# Shaping a nanobody against a response regulator

The target is a response regulator transcription factor from Actinomycetes: MGAAREVLLAEPGLDREACAAVVAGAGLPRPPRAWPCELTDREVDVLRLAARGLTNRAIAGALGVAERTVGHHLAHVYDKTGRRTRAGAAVFAMEHGLLPG

The starting nanobody, numbered sequentially along its chain, is: QVQLQESGGGLVQAGGSLRLSCAASERISSIQIMGWFRQGPGKEREFAAAIFLIVDETYYADSVKGRFTISRDNDKNTVYLQMNSLKPDDTAVYYCAAALYISFSYRDSEDYYDYWGQGTQVTVSS

Modelled complex:
Amino acid sequence: MGAAREVLLAEPGLDREACAAVVAGAGLPRPPRAWPCELTDREVDVLRLAARGLTNRAIAGALGVAERTVGHHLAHVYDKTGRRTRAGAAVFAMEHGLLPG
Amino acid sequence: QVQLQESGGGLVQAGGSLRLSCAASERISSIQIMGWFRQGPGKEREFAAAIFLIVDETYYADSVKGRFTISRDNDKNTVYLQMNSLKPDDTAVYYCAAALYISFSYRDSEDYYDYWGQGTQVTVSS
């Protein structure tokens, strides 16, 4: 798992937790396409819905993808954020302003 | 096929209020996001507001934030746009739009929405 995207992170050596802290201050109008920890738009979509308590099945229906695909995205979120559980990923989302509602 | 019907447009004096309605032919549970776009005279169509129905989250263009409120009827396939403190610059045809699948990043892009209403005219006189 690599550092945050080079566009978002100008500082060398920024780890996943520090990368996440940088984005928490940015808010969530349409960002300049740089999420913390190199998360993709789809991974953030999945993370936001998971943090709201939707099951993988409900997320799959909302995104129009297979349930297995949701599981794949969540695994990548875990790898990229350093959180190892769904609850930890939800805390990541809340702490970093990814849940503005 | 989702069919959308706007209503509630009309003429109002500056400072006044209007509430637009958009009724969808599908049950609201099959639509994931509904939004409002507007096109003023000689301008391109622009985003005004959206609501993500499954998470009940709302988003607004900066030009309407604080003055417009999007909401929904939980028992009906209807969303509303409450427009307060109207200004002449709010004069436009207002379009309801819907999509069956969520993308938070493209919520303000008209290309994201698959279904559109015919539009309702709002005219704000000075």
């Amino acid at each position: 798992m690599g550092a945050a995207r080079e566009v978002l992170l100008a500082e060398p050596g920024l780890d996943r937790e520090a990368c996440a802290a940088v984005v928490a201050g940015a808010g969530l109008p349409r960002p300049p396409r740089a999420w913390p920890c190199e998360l993709t738009d789809r991974e953030v979509d999945v993370l936001r819905l998971a943090a709201r308590g939707l099951t993988n099945r409900a997320i799959a229906g909302a995104l129009g993808v297979a349930e297995r695909t949701v599981g794949h995205h969540l695994a990548h979120v875990y790898d990229k954020t350093g959180r190892r559980t769904r609850a930890g990923a939800a805390v990541f989302a809340m702490e970093h302003g990814l849940l503005p509602g | 096929q989702v069919q959308l019907q706007e209503s509630g447009g009309g003429l109002v004096q500056a400072g006044g209020s209007l509430r637009l309605s958009c009724a969808a032919s599908e049950r609201i549970s099959s639509i994931q996001i509904m939004g409002w776009f507007r096109q003023g005279p000689g301008k391109e169509r622009e985003f005004a507001a959206a609501i993500f129905l499954i998470v009940d989250e709302t988003y607004y263009a900066d030009s309407v934030k604080g003055r417009f409120t999007i909401s929904r009827d939980n028992d009906k396939n209807t969303v509303y746009l409450q427009m307060n403190s109207l200004k002449p610059d709010d004069t436009a045809v207002y379009y309801c739009a819907a999509a069956l699948y969520i993308s938070f990043s493209y919520r303000d892009s008209e290309d994201y929405y698959d279904y559109w209403g015919q539009g309702t005219q709002v005219t704000v006189s000075s």

All structures and outcomes here are computed predictions, and none has been measured in an experiment.

## CDR3 and the target's helices

Which direction does predicted binding move with F104R/D108R/S109A? Downward. The binder's Phe104 originally rests against target Asp45, Arg48 and Leu49, while Asp108 and Ser109 have no steady partners. The variant cannot be placed reliably. Added positive charge may suit this arginine-rich surface poorly, but no single substitution can be blamed.

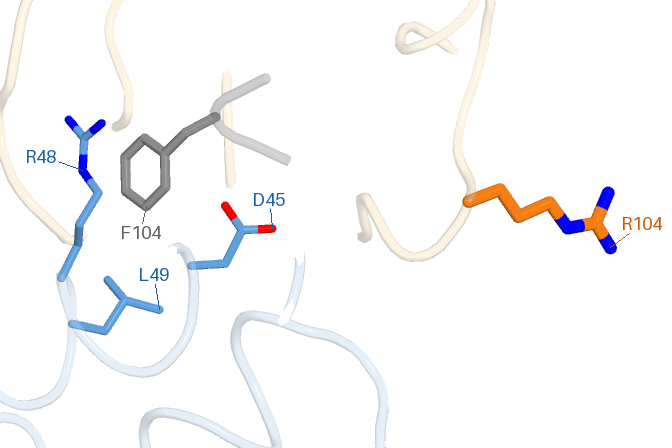
F104R beside target Asp45, Arg48 and Leu49, with the old side chain gray, the new one orange and the target's residues blue. These views use one predicted model apiece and draw its polar contacts as dashes; a bond that most other predictions lack is treated as absent in the text.

Is the nanobody predicted to bind better with Y101W? No, worse. Its Tyr101 lies against target Leu63 and Gly64, and with tryptophan there is no dependable pose. The larger ring may fit this spot less well.

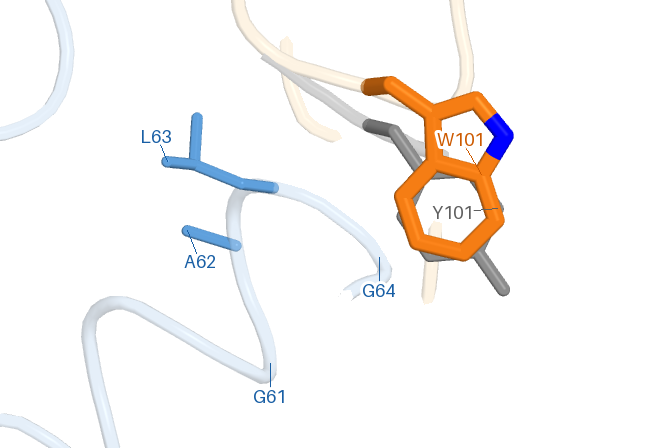
Y101W next to target Leu63 and Gly64.

## CDR2 and CDR3 around target Arg52 and Ala62

Is the E57W variant worth pursuing for binding? Yes, it is predicted to bind better. The binder's Glu57 forms a salt bridge with target Arg52, whereas tryptophan spreads across Arg48, Arg52, Leu99 and Pro100. A broad ring can cover both arginines and nonpolar side chains, which probably outweighs losing the salt bridge and a hydrogen bond from binder Tyr59 to target Arg48. E57W is carried forward.

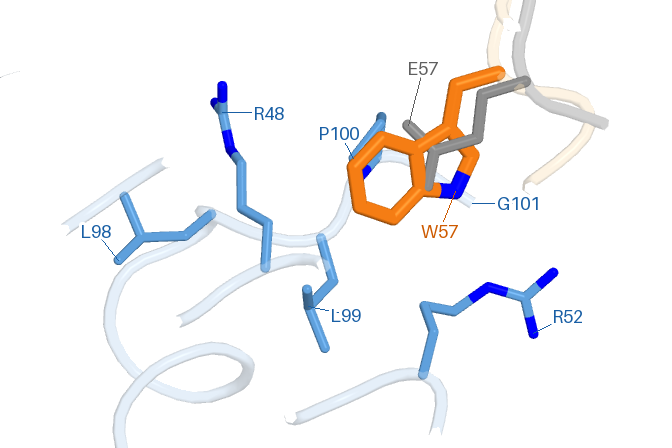
E57W among target Arg48, Arg52, Leu99 and Pro100.

Which way does modelled binding go with Y101W, now that Trp57 is in place? Down again. The new ring meets target Leu63 and Gly64 as tyrosine does, but the pose shifts, and binder Asp108 gains a salt bridge to target Arg30. These contacts do not explain the decline.

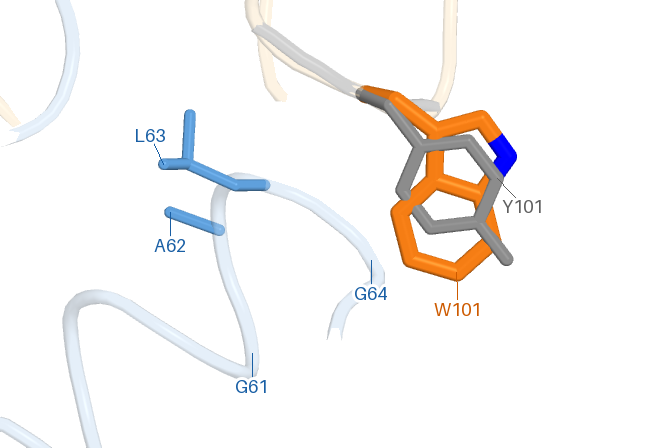
Y101W alongside the target stretch from Gly61 to Gly64.

Should the nanobody bind better with Y59R/L100F? No, the prediction is worse. Its Tyr59 grazes target Arg48 and Pro100, while arginine only brushes Leu28. Binder position 100 stays at the fringe of target Ala62 with either side chain, so neither substitution builds a substantial contact.

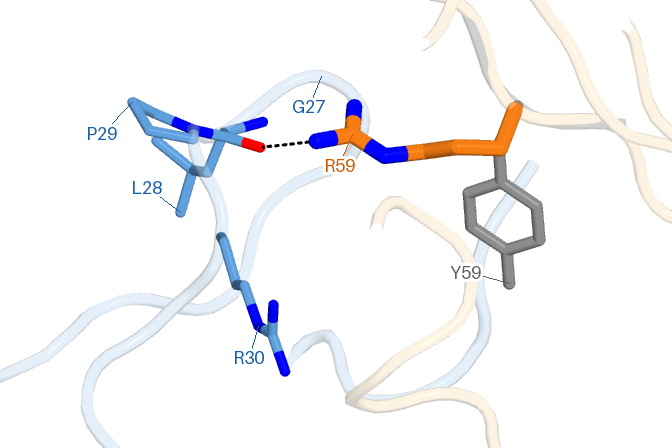
Y59R near target Gly27, Leu28, Pro29 and Arg30.

Is S103R worth keeping? No, predicted binding is far worse. The binder's Ser103 lightly touches target Arg42 and Asp45, and with arginine no convincing pose emerges. Crowding or repulsion from Arg42 may contribute, though either could depend on the surrounding binder sequence.

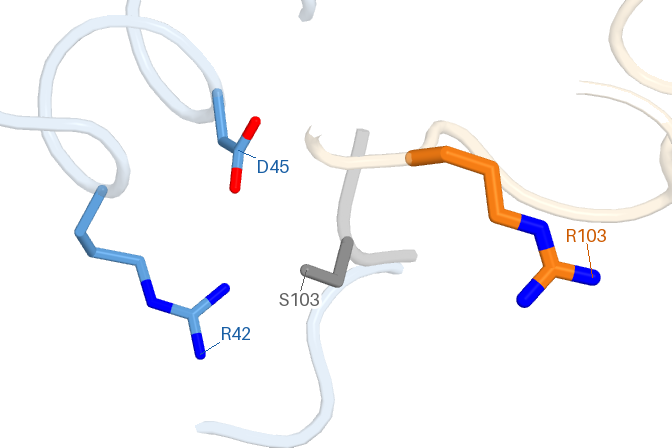
S103R beside target Arg42 and Asp45.

Where does computed binding go with V55W/Y101Q/S105R? Sharply down. In the best design so far, Val55 leans on target Arg52 and makes a backbone hydrogen bond to it, Tyr101 meets target Leu63 and Gly64, and Ser105 hydrogen-bonds to target Asp41. With all three altered, the placement is uncertain and their effects cannot be separated.

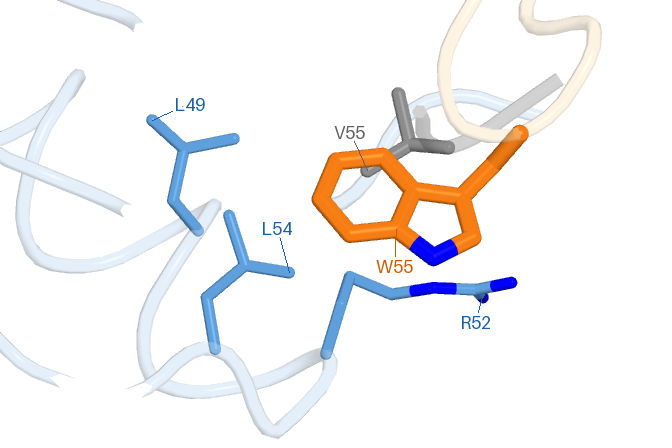
V55W near target Leu49, Arg52 and Leu54.

Does I54F/Y59E/Y101P improve predicted binding? No, it becomes far worse. Beforehand, binder Ile54 sits against target Leu54, Tyr59 skims target Arg48 and Pro100, and Tyr101 covers target Leu63 and Gly64. The variant has no trustworthy pose. Proline removes an aromatic ring and constrains the backbone, making it one plausible cause.

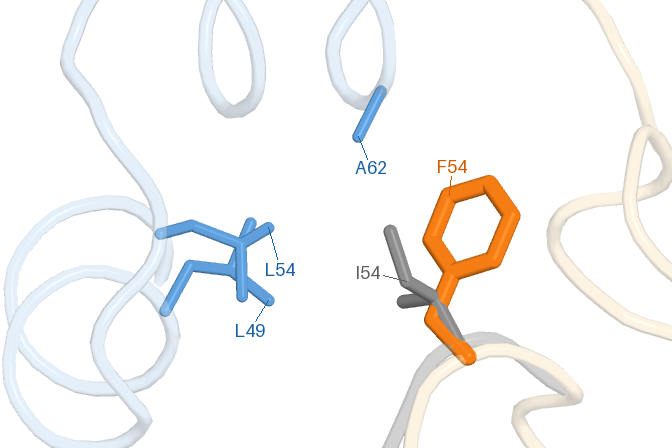
I54F beside target Leu49, Leu54 and Ala62.

Is Q32Y/W57D/D108Y a variant to pursue? No, it is expected to bind far worse. The binder's Gln32 normally touches target Ala62, and its Asp108 has no steady partner. Aspartate at binder position 57 removes the ring spanning target Arg48, Arg52, Leu99 and Pro100, which may help explain why no clear complex emerges.

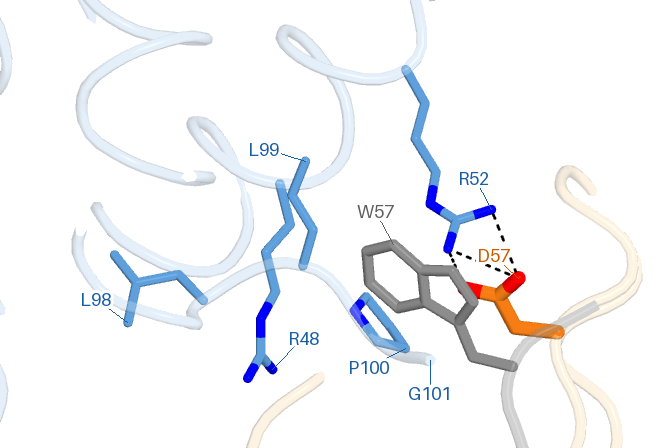
W57D among target Arg48, Arg52, Leu99 and Pro100.

Which direction does W57F/Y59H/S105G take predicted binding? Steeply downward. The binder's rings shrink at position 57, over the target's Arg52 patch, and at the lightly engaged position 59. Glycine also removes the hydroxyl that bonds to target Asp41. The pose becomes unreliable, so keeping an aromatic residue at 57 is not enough in this combination.

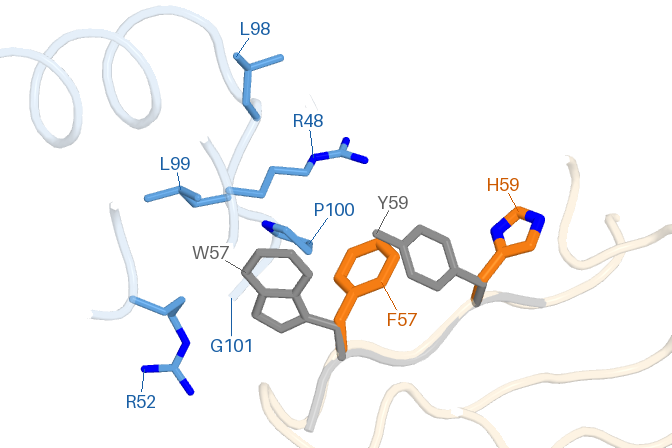
W57F and Y59H near target Arg48, Arg52 and Pro100.

## CDR3 and its flanks around target Arg42 and Asp45

Does the modelled nanobody bind better with I102T/S103T? No, far worse. Its Ile102 nestles among target Leu49, Ala62 and Leu63, with backbone hydrogen bonds to Arg42 and Ala62, while its Ser103 makes only glancing contact. The variant lacks a credible pose. Threonine is smaller and more polar than isoleucine and may fill that hydrophobic site poorly, although I102T is not tried alone.

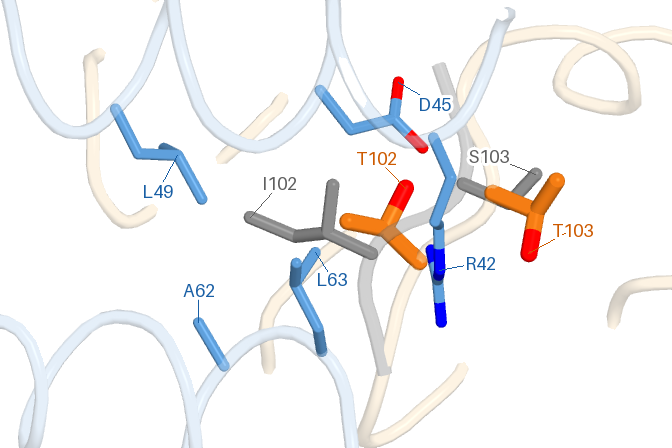
I102T and S103T with target Arg42, Asp45, Leu49, Ala62 and Leu63.

Is F104Y/S105G worth following up? No, computed binding is much worse. Binder Phe104 lies against target Asp45, Arg48 and Leu49, and binder Ser105 hydrogen-bonds to target Asp41. Afterwards the nanobody cannot be positioned with confidence. Burying a new hydroxyl, losing the serine's bond or loosening the loop could each contribute.

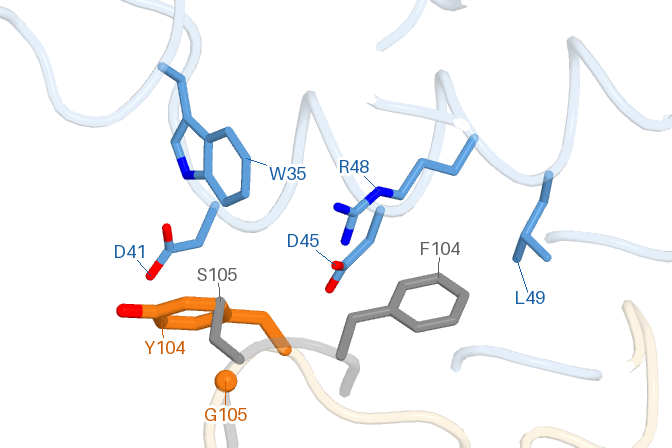
F104Y and S105G near target Trp35, Asp41, Asp45, Arg48 and Leu49.

Which way does predicted binding move with R107P/D111E? Upward. Neither binder position has a steady target contact before or after. Elsewhere, binder Phe52 and Trp57 now reach target Leu28, and binder Thr58 forms a backbone-to-backbone hydrogen bond with it, while binder Ile102 loses touch with target Leu49. The effect seems indirect, perhaps through the shape of CDR3. Both substitutions are kept.

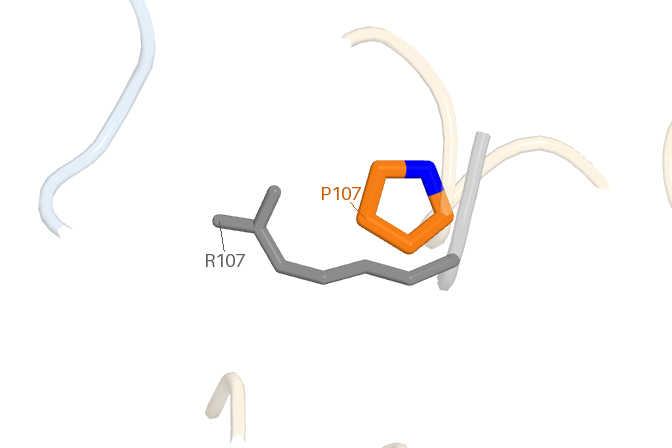
R107P, with no target residue close enough to be drawn.

Does the nanobody bind better with L100K/S103R/S109R? Yes, according to the prediction. Its Lys100 grazes target Ala62 as leucine did, its position 109 still has no steady partner, and its Arg103 sits near the like-charged target Arg42. These contacts do not explain the gain. All three substitutions are carried forward, although S103R alone fared far worse in an earlier design, which suggests that its effect depends on context.

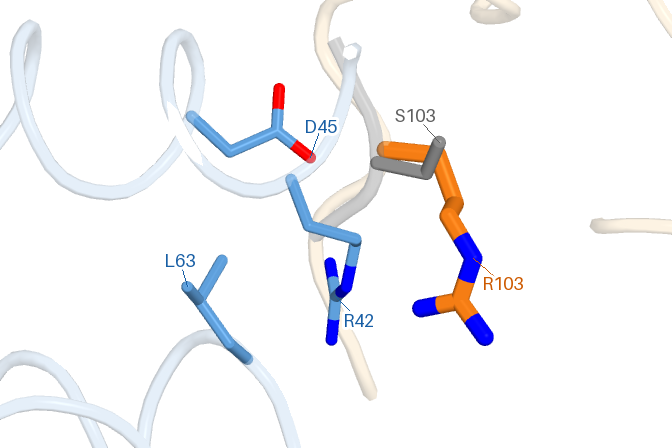
S103R near target Arg42, Asp45 and Leu63.

## The hydrophobic surface around target Leu54 and Leu63

Is the I54A/Y101W variant worth pursuing? No, it is predicted to bind worse. Trimming binder Ile54 to alanine removes its contact with target Leu54, while binder Trp101 reaches only the tyrosine's existing partners, target Leu63 and Gly64.

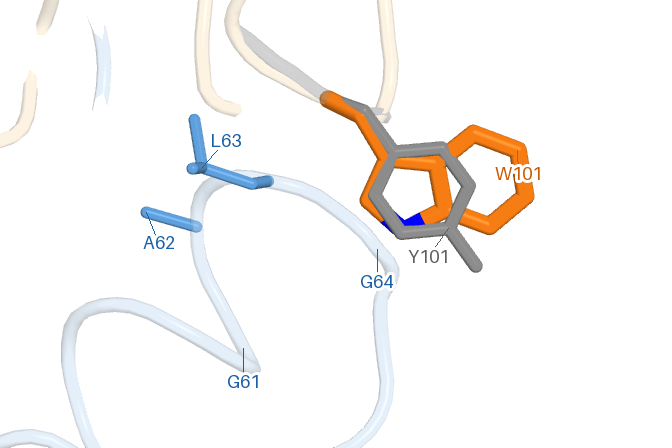
Y101W against target Leu63 and Gly64.

Where does modelled binding head with I33L/I54A/Y101W? Downward, compared with the best design so far. Binder position 33 has no steady target contact with either side chain. Again, Ala54 gives up the contact with target Leu54, and Trp101 finds no new partner.

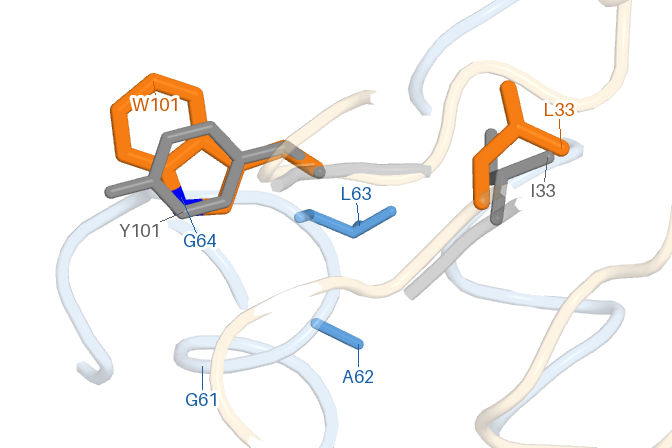
Y101W and I33L with target Gly61 through Gly64.

Is binding expected to improve with I33L/I54A/T58I? Yes, it is. The binder's position 54 loses target Leu54, its position 58 loses a light touch on target Leu28, and none of the new side chains makes a steady contact. The pose shifts, however: binder Phe47 meets target Pro29, Val55 takes over target Leu54, and Trp57 reaches target Leu49. Binder Phe52 and Trp57 leave target Leu28, and Trp57 also leaves target Leu99.

All three substitutions are kept. This variant differs from the previous one in both retaining Tyr101 and adding T58I, so neither gets sole credit.

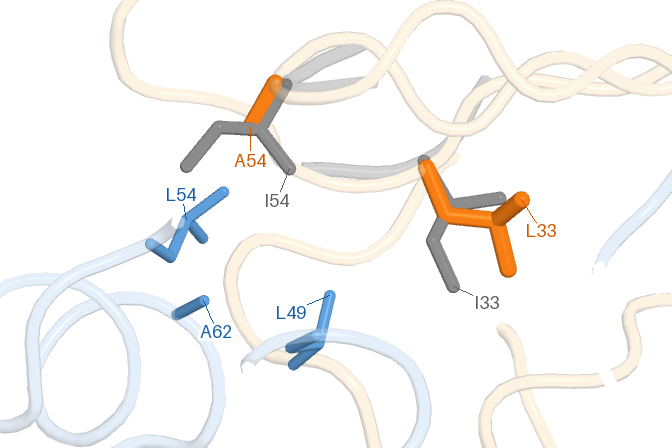
I54A and I33L with target Leu49, Leu54 and Ala62.

Is I102P/S105G worth taking further? No, predicted binding is far worse. Binder Ile102 rests on target Ala62 and Leu63 and makes backbone hydrogen bonds to Arg42 and Ala62, while binder Ser105 now hydrogen-bonds to target Asp45 and Arg48. Proline lacks a backbone amide hydrogen and glycine lacks a hydroxyl, so either could disrupt this network. No reliable pose is found.

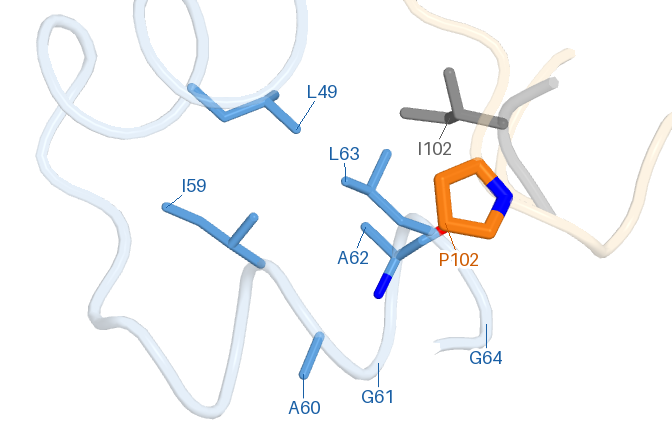
I102P near target Leu49, Ala62 and Leu63.

## The whole interface

The best design overall carries I33L/I54A/E57W/T58I/L100K/S103R/R107P/S109R/D111E. Its interface is modelled with confidence, and it is predicted to bind far better than the starting nanobody.

Its sequence is: QVQLQESGGGLVQAGGSLRLSCAASERISSIQLMGWFRQGPGKEREFAAAIFLAVDWIYYADSVKGRFTISRDNDKNTVYLQMNSLKPDDTAVYYCAAAKYIRFSYPDREEYYDYWGQGTQVTVSS

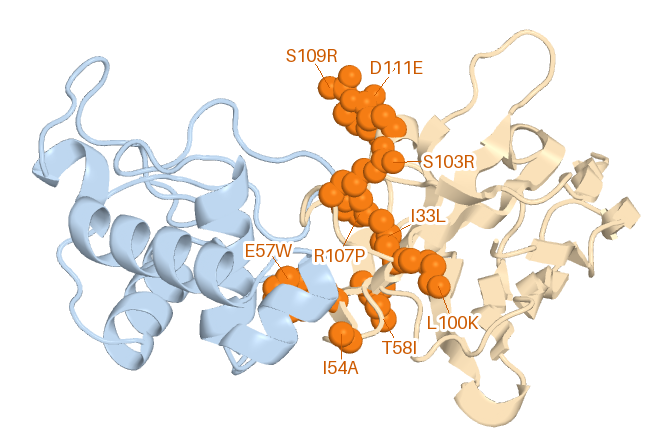
The final complex, with the target pale blue, the binder pale orange and the side chains that differ from the start as orange spheres.

In CDR2, the predictions favor a large aromatic side chain at position 57, where tryptophan covers target Arg48, Leu49, Arg52 and Pro100. This is the only gain traced to a single substitution. Nearby, the binder's compact Val55 meets target Arg52 and Leu54, and its Tyr59 lies on target Gly27, Leu28 and Pro100 while hydrogen-bonding to Arg48.

In CDR3, they favor tyrosine at 101 against target Leu63 and Gly64, a hydrophobic isoleucine at 102 with its backbone free to hydrogen-bond, and a small polar serine at 105 for target Asp45 and Arg48. The binder's aromatic Phe104 and Tyr106 end up against target Pro31 and Trp35, and its acidic Asp108 pairs with target Arg30.

The predictions argue against tryptophan at binder position 101, which loses in every variant that contains it. They also discourage shrinking Trp57 or replacing Ile102, Phe104 or Ser105, though that evidence comes from combined substitutions. What they favor is keeping this core and varying the positions around it, where changes with little direct contact can still improve the modelled fit.